# Minibinder mutations against an aminoacyl-tRNA synthetase anticodon-binding domain

The target is an aminoacyl-tRNA synthetase class I anticodon-binding domain-containing protein from Actinomycetota.

Target sequence: MVLLGEAPEMLAFLFTAGDAVVIEEDARATLKEGAADVLDAAIGALEPLEDFSAEPIQAALREAIVDGLGVKPRLAFGPLRVAVSGRRISPPLFESMEILGRESSLGRLRALRASL

Starting binder: SEEEILKKILESLFEKLLEKVKDNPKLVKKVKKLRKKAKKVAKKKRKKGKGEEAYSILILLVILILMVADEDPKKVPTAIRFAEKVMDFMLQ

Folding the sequences together gives this model.
Amino acid sequence: MVLLGEAPEMLAFLFTAGDAVVIEEDARATLKEGAADVLDAAIGALEPLEDFSAEPIQAALREAIVDGLGVKPRLAFGPLRVAVSGRRISPPLFESMEILGRESSLGRLRALRASL
Amino acid sequence: SEEEILKKILESLFEKLLEKVKDNPKLVKKVKKLRKKAKKVAKKKRKKGKGEEAYSILILLVILILMVADEDPKKVPTAIRFAEKVMDFMLQ
Repeated sequence: MVLLGEAPEMLAFLFTAGDAVVIEEDARATLKEGAADVLDAAIGALEPLEDFSAEPIQAALREAIVDGLGVKPRLAFGPLRVAVSGRRISPPLFESMEILGRESSLGRLRALRASL
Repeated sequence: SEEEILKKILESLFEKLLEKVKDNPKLVKKVKKLRKKAKKVAKKKRKKGKGEEAYSILILLVILILMVADEDPKKVPTAIRFAEKVMDFMLQ
């Protein structure tokens, strides 16, 4: 089966139920000051989003976090990756959210936010 | 060998995926492009002694696309893009 390196981790969370995601301590440790604000902005942007597909998701998140909070694009999505995957990895985020669907994606974001 | 078995499994999974999307020429083209990239990934990783690991990951990516196709076909293009990005990472 898939065993080693970052690439297997980029797949596993897609097969995990949203309420079963555990945030690993090394992933949690990557969260910087402002992670709660980023998660709040993301939840606020995605809740009303009608078209829950990768490109609209990306556009909504960029507007809310990059434009709205002034976070640089390279740094904007770290907390979201932690919430969605529970791991210290850099998955294709917006594609992951579409594949997971609205409820799983929001549930993961809310779970991490509540733990802060 | 284990690697050759995994290679044959991957080839069979791509054949299944092509059959599943056969009525959508745009998706057929995307799947064929993905298959070509997968061969490039496998070749690179075999040279580094990581062929078995590479085929295992590639198999899971195609299985993901097949599962998406069964559950919600409109997400298939996004699942293919996901797989392309993972393969790009593997090629770094």

All structures and binding effects described here are computed predictions, not measurements.

## Helix 3 and the target's N-terminal stretch

I57V + M67F, made on the starting binder, is predicted to improve binding. On binder helix 3, Val57 keeps isoleucine's contacts with target Ala7 and Pro8, while Phe67 loses methionine's contact with target Phe15. The contacts don't explain the gain, and neither mutation can be credited alone. This design becomes the template.

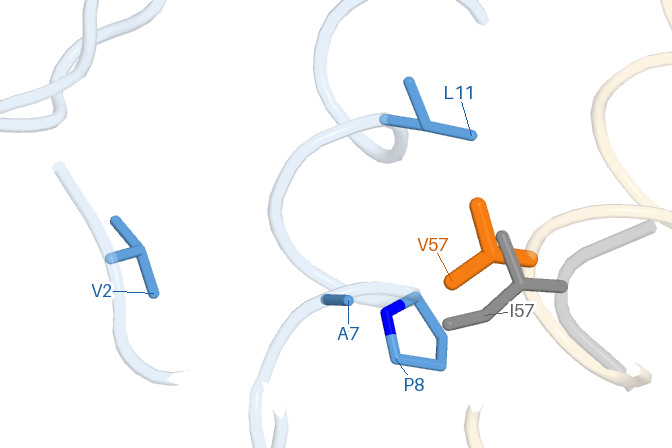
I57V near target Ala7, Pro8 and Leu11, with the old side chain gray, the new one orange and the target's residues blue. These views use one predicted model apiece and draw its polar contacts as dashes; the text follows the consensus of the predictions, so the two can differ.

E53K + L61F leaves predicted binding about the same. Binder Glu53 only grazes target Leu4, Gly5 and Pro8, and lysine makes no lasting contact. Phe61 rests against target Leu11 as leucine does, so a larger nonpolar group seems tolerable there. The template stays.

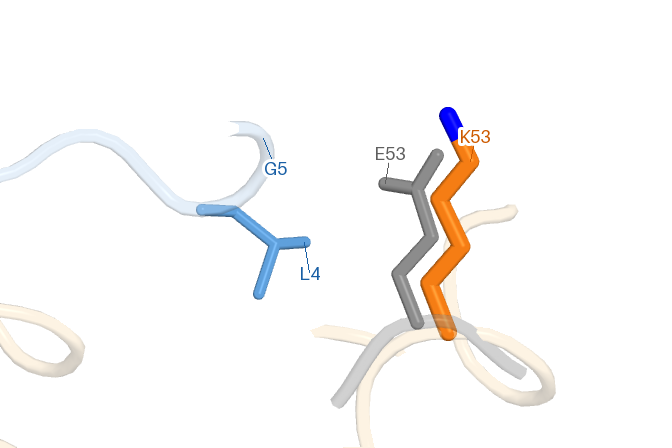
E53K beside target Leu4 and Gly5.

K50F also makes little difference to predicted binding and isn't kept. Neither side chain at this helix 3 position engages the target steadily, so the ring presumably has nothing to bury itself against.

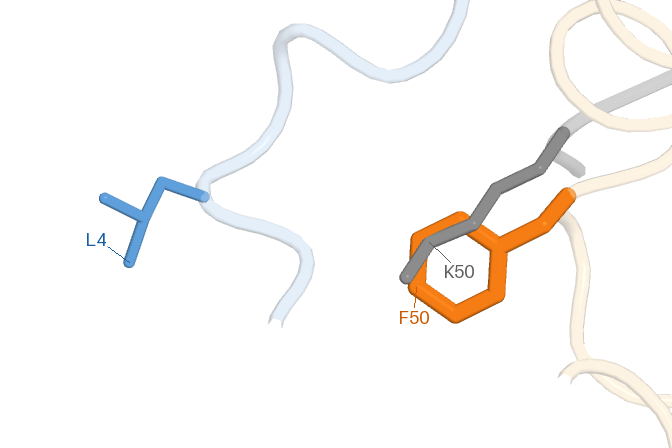
K50F with target Leu4.

## Helix 4 along target Glu95 and Glu98

The F82V design is expected to be a much weaker binder. Phe82, on binder helix 4, spans target Leu11, Leu14, Pro92, Glu95 and Ile99, whereas valine reaches only Glu95. Binder Lys85 and Val86 also lose packing against target Glu95 and Pro92, respectively. Valine probably leaves a hollow in this largely nonpolar site, and Phe82 stays.

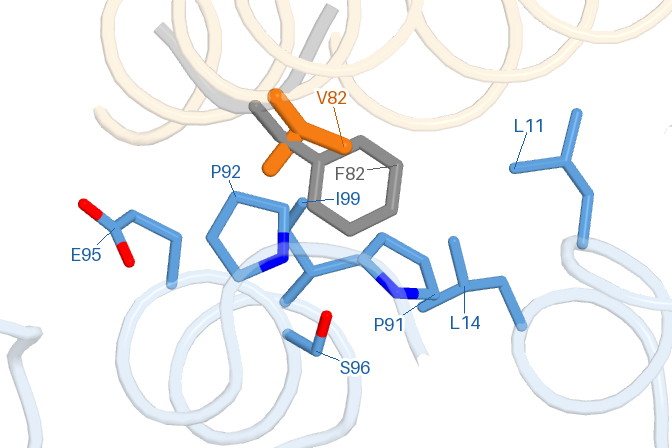
F82V among target Leu11, Leu14, Pro92, Glu95 and Ile99.

K75L is far less likely to bind, by the model. Binder Lys75 lies against target Glu98 and hydrogen-bonds to its backbone. Leucine keeps the touch but has no side-chain donor or positive charge. That loss likely outweighs a new contact between binder Phe67 and target Phe15, and the template is unchanged.

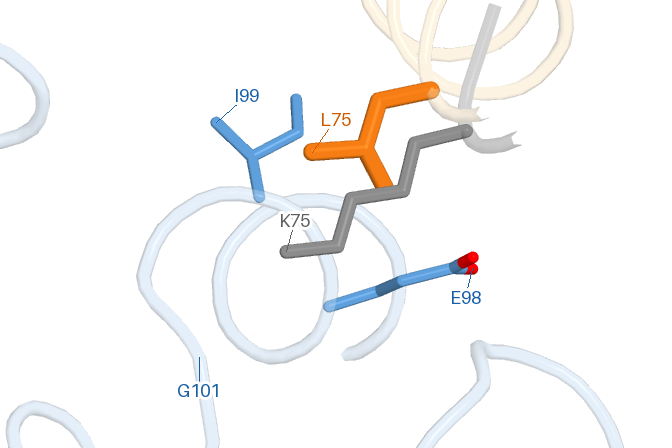
K75L beside target Glu98, Ile99 and Gly101.

## The nonpolar patch from target Pro8 to Phe15

I63M is predicted to impair binding and is dropped. Binder Ile63 just brushes target Phe15, methionine makes no steady contact, and binder Leu60 loses target Pro8. The stiffer, branched isoleucine may help hold this part of helix 3 in place.

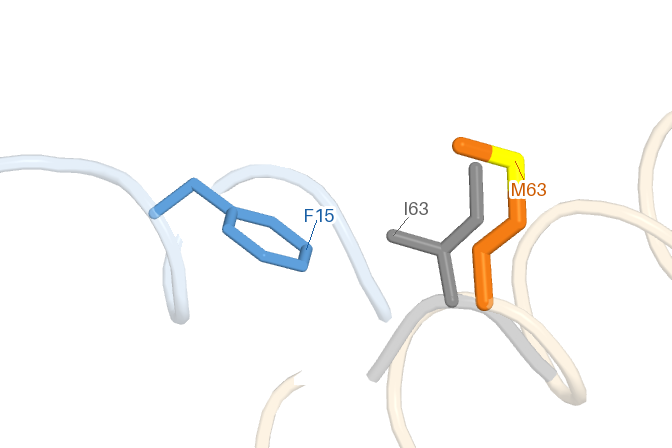
I63M near target Phe15.

With L64Y + T78H, the design is far less likely to bind, by the model, and is discarded. In the template, binder Leu64 nestles against target Leu14, Phe15 and Ile99, while binder Thr78 meets target Glu95 and hydrogen-bonds to Glu98. The mutant can't be placed reliably on the target, so its contacts are unknown. Either bulky ring could be crowding a close fit.

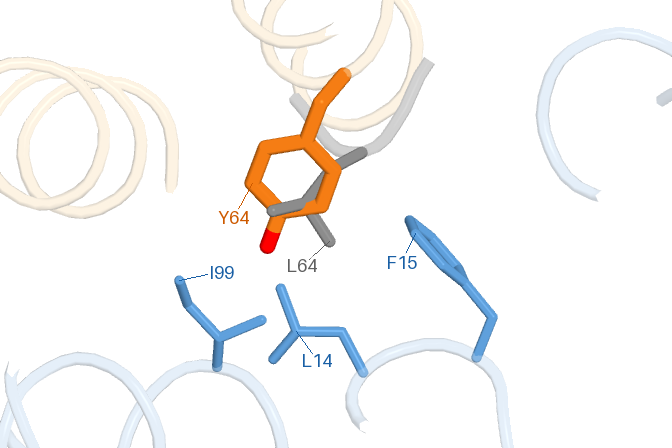
L64Y with target Leu14, Phe15 and Ile99.

L60E + L61G is predicted to impair binding severely. Binder Leu60 covers target Pro8 and Leu11, and glutamate brings a charge against these residues and Ala7. Gly61 retains only a trace of leucine's contact with target Leu11. The binder shifts, its Val57 and Lys75 losing packing with target Ala7 and Glu98, respectively. Burying a carboxylate and putting glycine in a helix are both plausible costs, and both leucines stay.

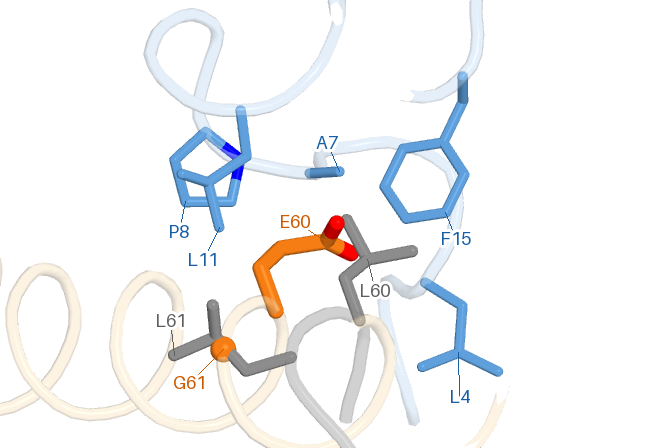
L60E + L61G near target Ala7, Pro8 and Leu11.

## The flanks at target Leu4 and Glu95

K45L + R81H is expected to give a much weaker binder and isn't kept. Leu45, on binder helix 2, makes fuller contact with target Leu4 than lysine does. On helix 4, His81 touches target Glu95 as arginine does, but is shorter and mostly neutral. Binder Phe82 gains target Pro91 and binder Met90 gains target Leu4, while binder Val86 loses target Pro92. Weaker attraction to Glu95 could be responsible, though the pair doesn't isolate it.

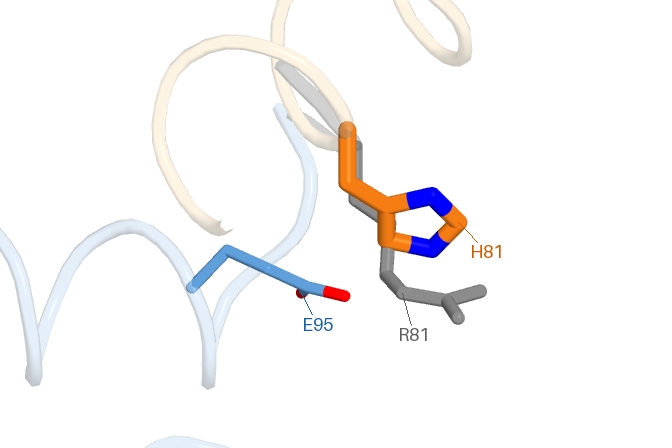
R81H beside target Glu95.

E53S is predicted to improve binding and joins the template. Binder Glu53 has only glancing contacts with target Leu4, Gly5 and Pro8, and serine has no steady ones in this design, so contacts offer no clear reason. Since the earlier Lys53 design shows no gain, small size may matter more than removing the negative charge.

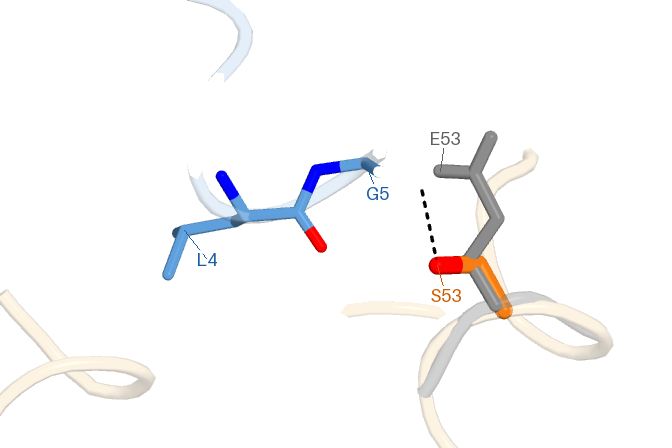
E53S near target Leu4 and Gly5.

## The site around binder position 82

R81Q + F82V is much less likely to bind, by the model. The salt bridge from binder Arg81 to target Glu95 becomes a hydrogen bond from neutral glutamine. Val82 reaches target Glu95 and Ile99 but gives up Leu11, Leu14 and Pro92, and binder Lys85 loses packing against Glu95. F82V alone already carries a large predicted penalty, so glutamine's share is unclear. Neither is kept.

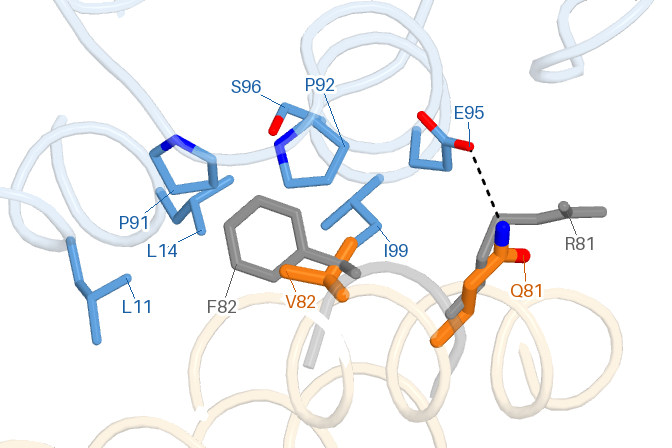
R81Q + F82V with target Leu11, Leu14, Pro92, Glu95 and Ile99.

F82L is expected to make a weaker binder, though the drop is milder than with valine. Leucine keeps target Pro92, Glu95 and Ile99 and adds Pro91 and Ser96, but loses Leu11 and Leu14. Binder Val57 also loses target Ala7. Reaching those target leucines appears to matter more than the added contacts, so phenylalanine remains.

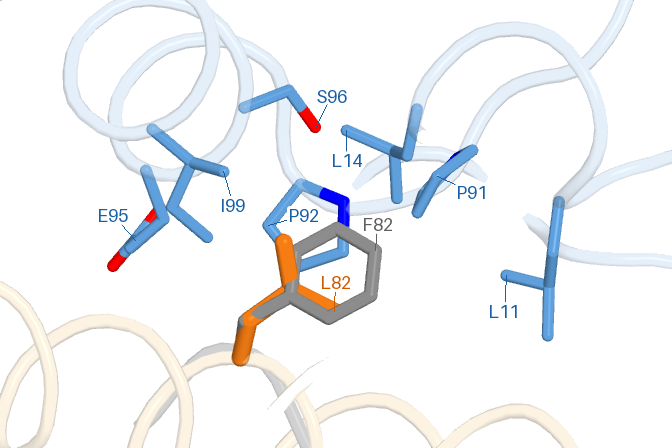
F82L among target Leu11, Leu14, Pro91, Pro92, Glu95, Ser96 and Ile99.

L60V + F82Y is predicted to impair binding sharply and is set aside. No trustworthy bound arrangement emerges to compare with the template, where binder Leu60 meets target Pro8 and binder Phe82 reaches target Leu11 and Leu14. Tyrosine's hydroxyl may suit that greasy site poorly, or valine may be too short at position 60.

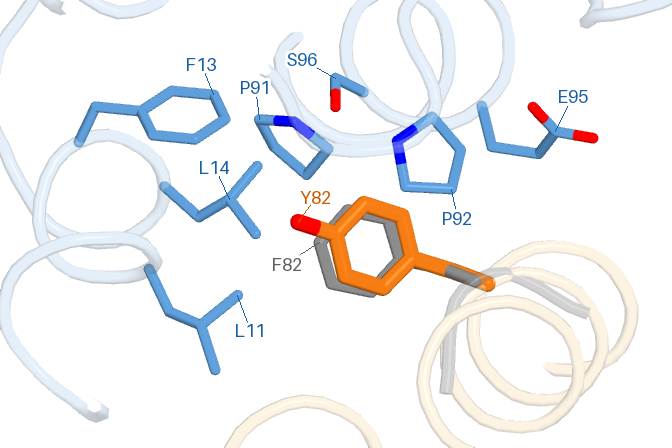
F82Y with target Leu11, Leu14, Pro92 and Glu95.

## The outer positions of helices 3 and 4

The F67K + F89S design is expected to be a stronger binder and becomes the template. Binder Phe67 has no steady partner, whereas Lys67 lies against target Phe15, perhaps using its long aliphatic stem. Ser89 gives up only a faint contact with target Leu4. Replacing underused aromatics with polar residues may help, but the individual contributions are unknown.

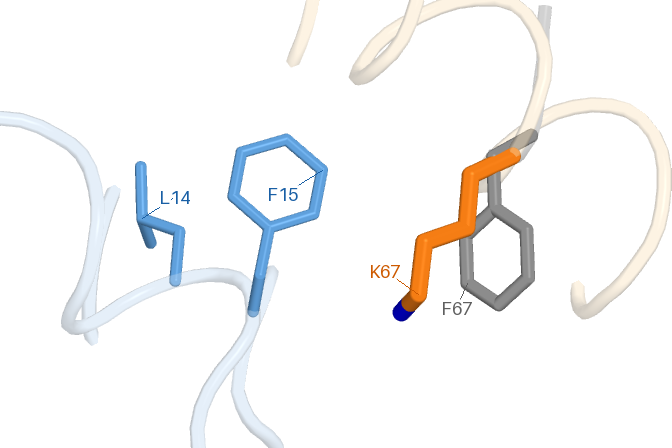
F67K beside target Leu14 and Phe15.

V86N + M90L makes the design far less likely to bind, by the model. Binder Val86 sits against target Leu4, while polar asparagine merely skims Leu11, Pro91 and Pro92. Leu90 trades methionine's contact with target Gly5 for a faint one with Leu4. Binder Phe82 gains target Pro91, but binder Ser53, Ser56 and Val57 lose their links to target Glu6, Pro8 and Gly5, respectively. The pair seems to loosen the hold on the target's N-terminal loop and isn't carried forward.

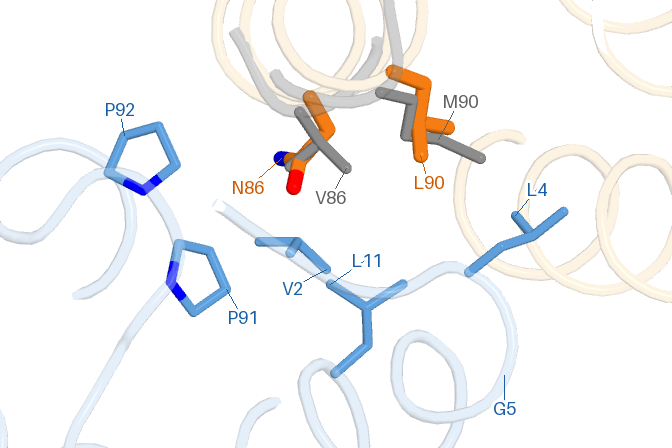
V86N + M90L near target Leu4, Gly5, Leu11, Pro91 and Pro92.

K75R + A79S is predicted to impair binding greatly, so the template stands. Arg75 preserves lysine's packing and backbone hydrogen bond with target Glu98, and Ser79 grazes target Ile99 as alanine does. Binder Phe82 gains target Pro91, and binder Val86 loses target Leu4. These modest changes don't explain so large a drop.

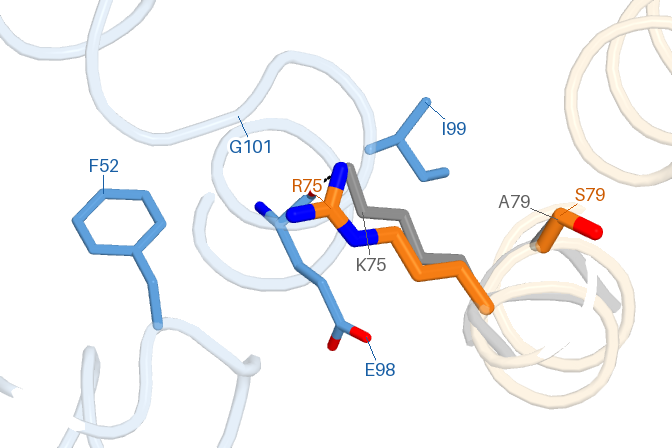
K75R + A79S near target Glu98, Ile99 and Gly101.

K85R is expected to yield a weaker binder and isn't adopted. Arginine keeps the salt bridge to target Glu95 and the contact with Pro92, but loses lysine's packing against Glu95. Side-chain shape apparently matters here alongside charge.

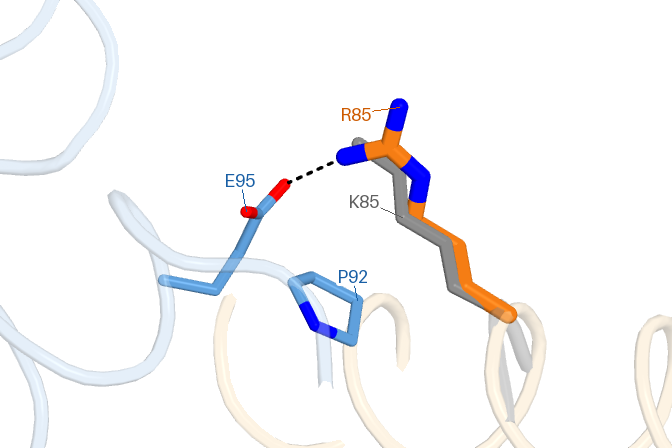
K85R beside target Pro92 and Glu95.

## What the target wants from a binder

The best design carries E53S + I57V + M67K + F89S relative to the start. It is expected to be a much stronger binder, and its interface is predicted with confidence.

Final binder: SEEEILKKILESLFEKLLEKVKDNPKLVKKVKKLRKKAKKVAKKKRKKGKGESAYSVLILLVILILKVADEDPKKVPTAIRFAEKVMDSMLQ

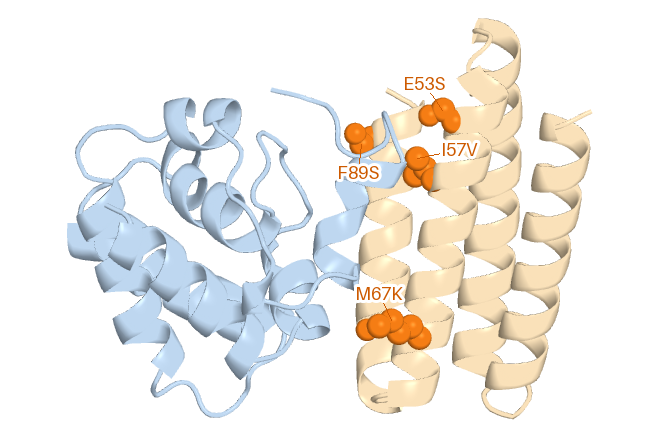
The whole final complex, with the target pale blue, the binder pale orange and the side chains that differ from the start as orange spheres.

The predictions favor a nonpolar center. Binder Phe82 has the clearest support, reaching target Leu11 and Leu14 where smaller side chains fall short. Binder Val57, Leu60, Leu61, Ile63 and Leu64 cover the surface from target Ala7 to Phe15, and binder Val86 and Met90 meet target Leu4 and Gly5.

Along the acidic edge, the model favors binder Lys75 and Thr78 hydrogen-bonding to target Glu98, with binder Arg81 and Lys85 forming salt bridges to target Glu95. At the margins it prefers serine at binder position 53, which in the final design hydrogen-bonds to the backbone of target Glu6, and Lys67 together with Ser89.

The predictions argue against shrinking binder Phe82, removing the donor at position 75 or treating arginine as interchangeable with lysine. On the evidence of paired mutations only, they also disfavor charge or glycine at binder positions 60 and 61, bulky rings at 64 and 78, and a polar side chain at 86.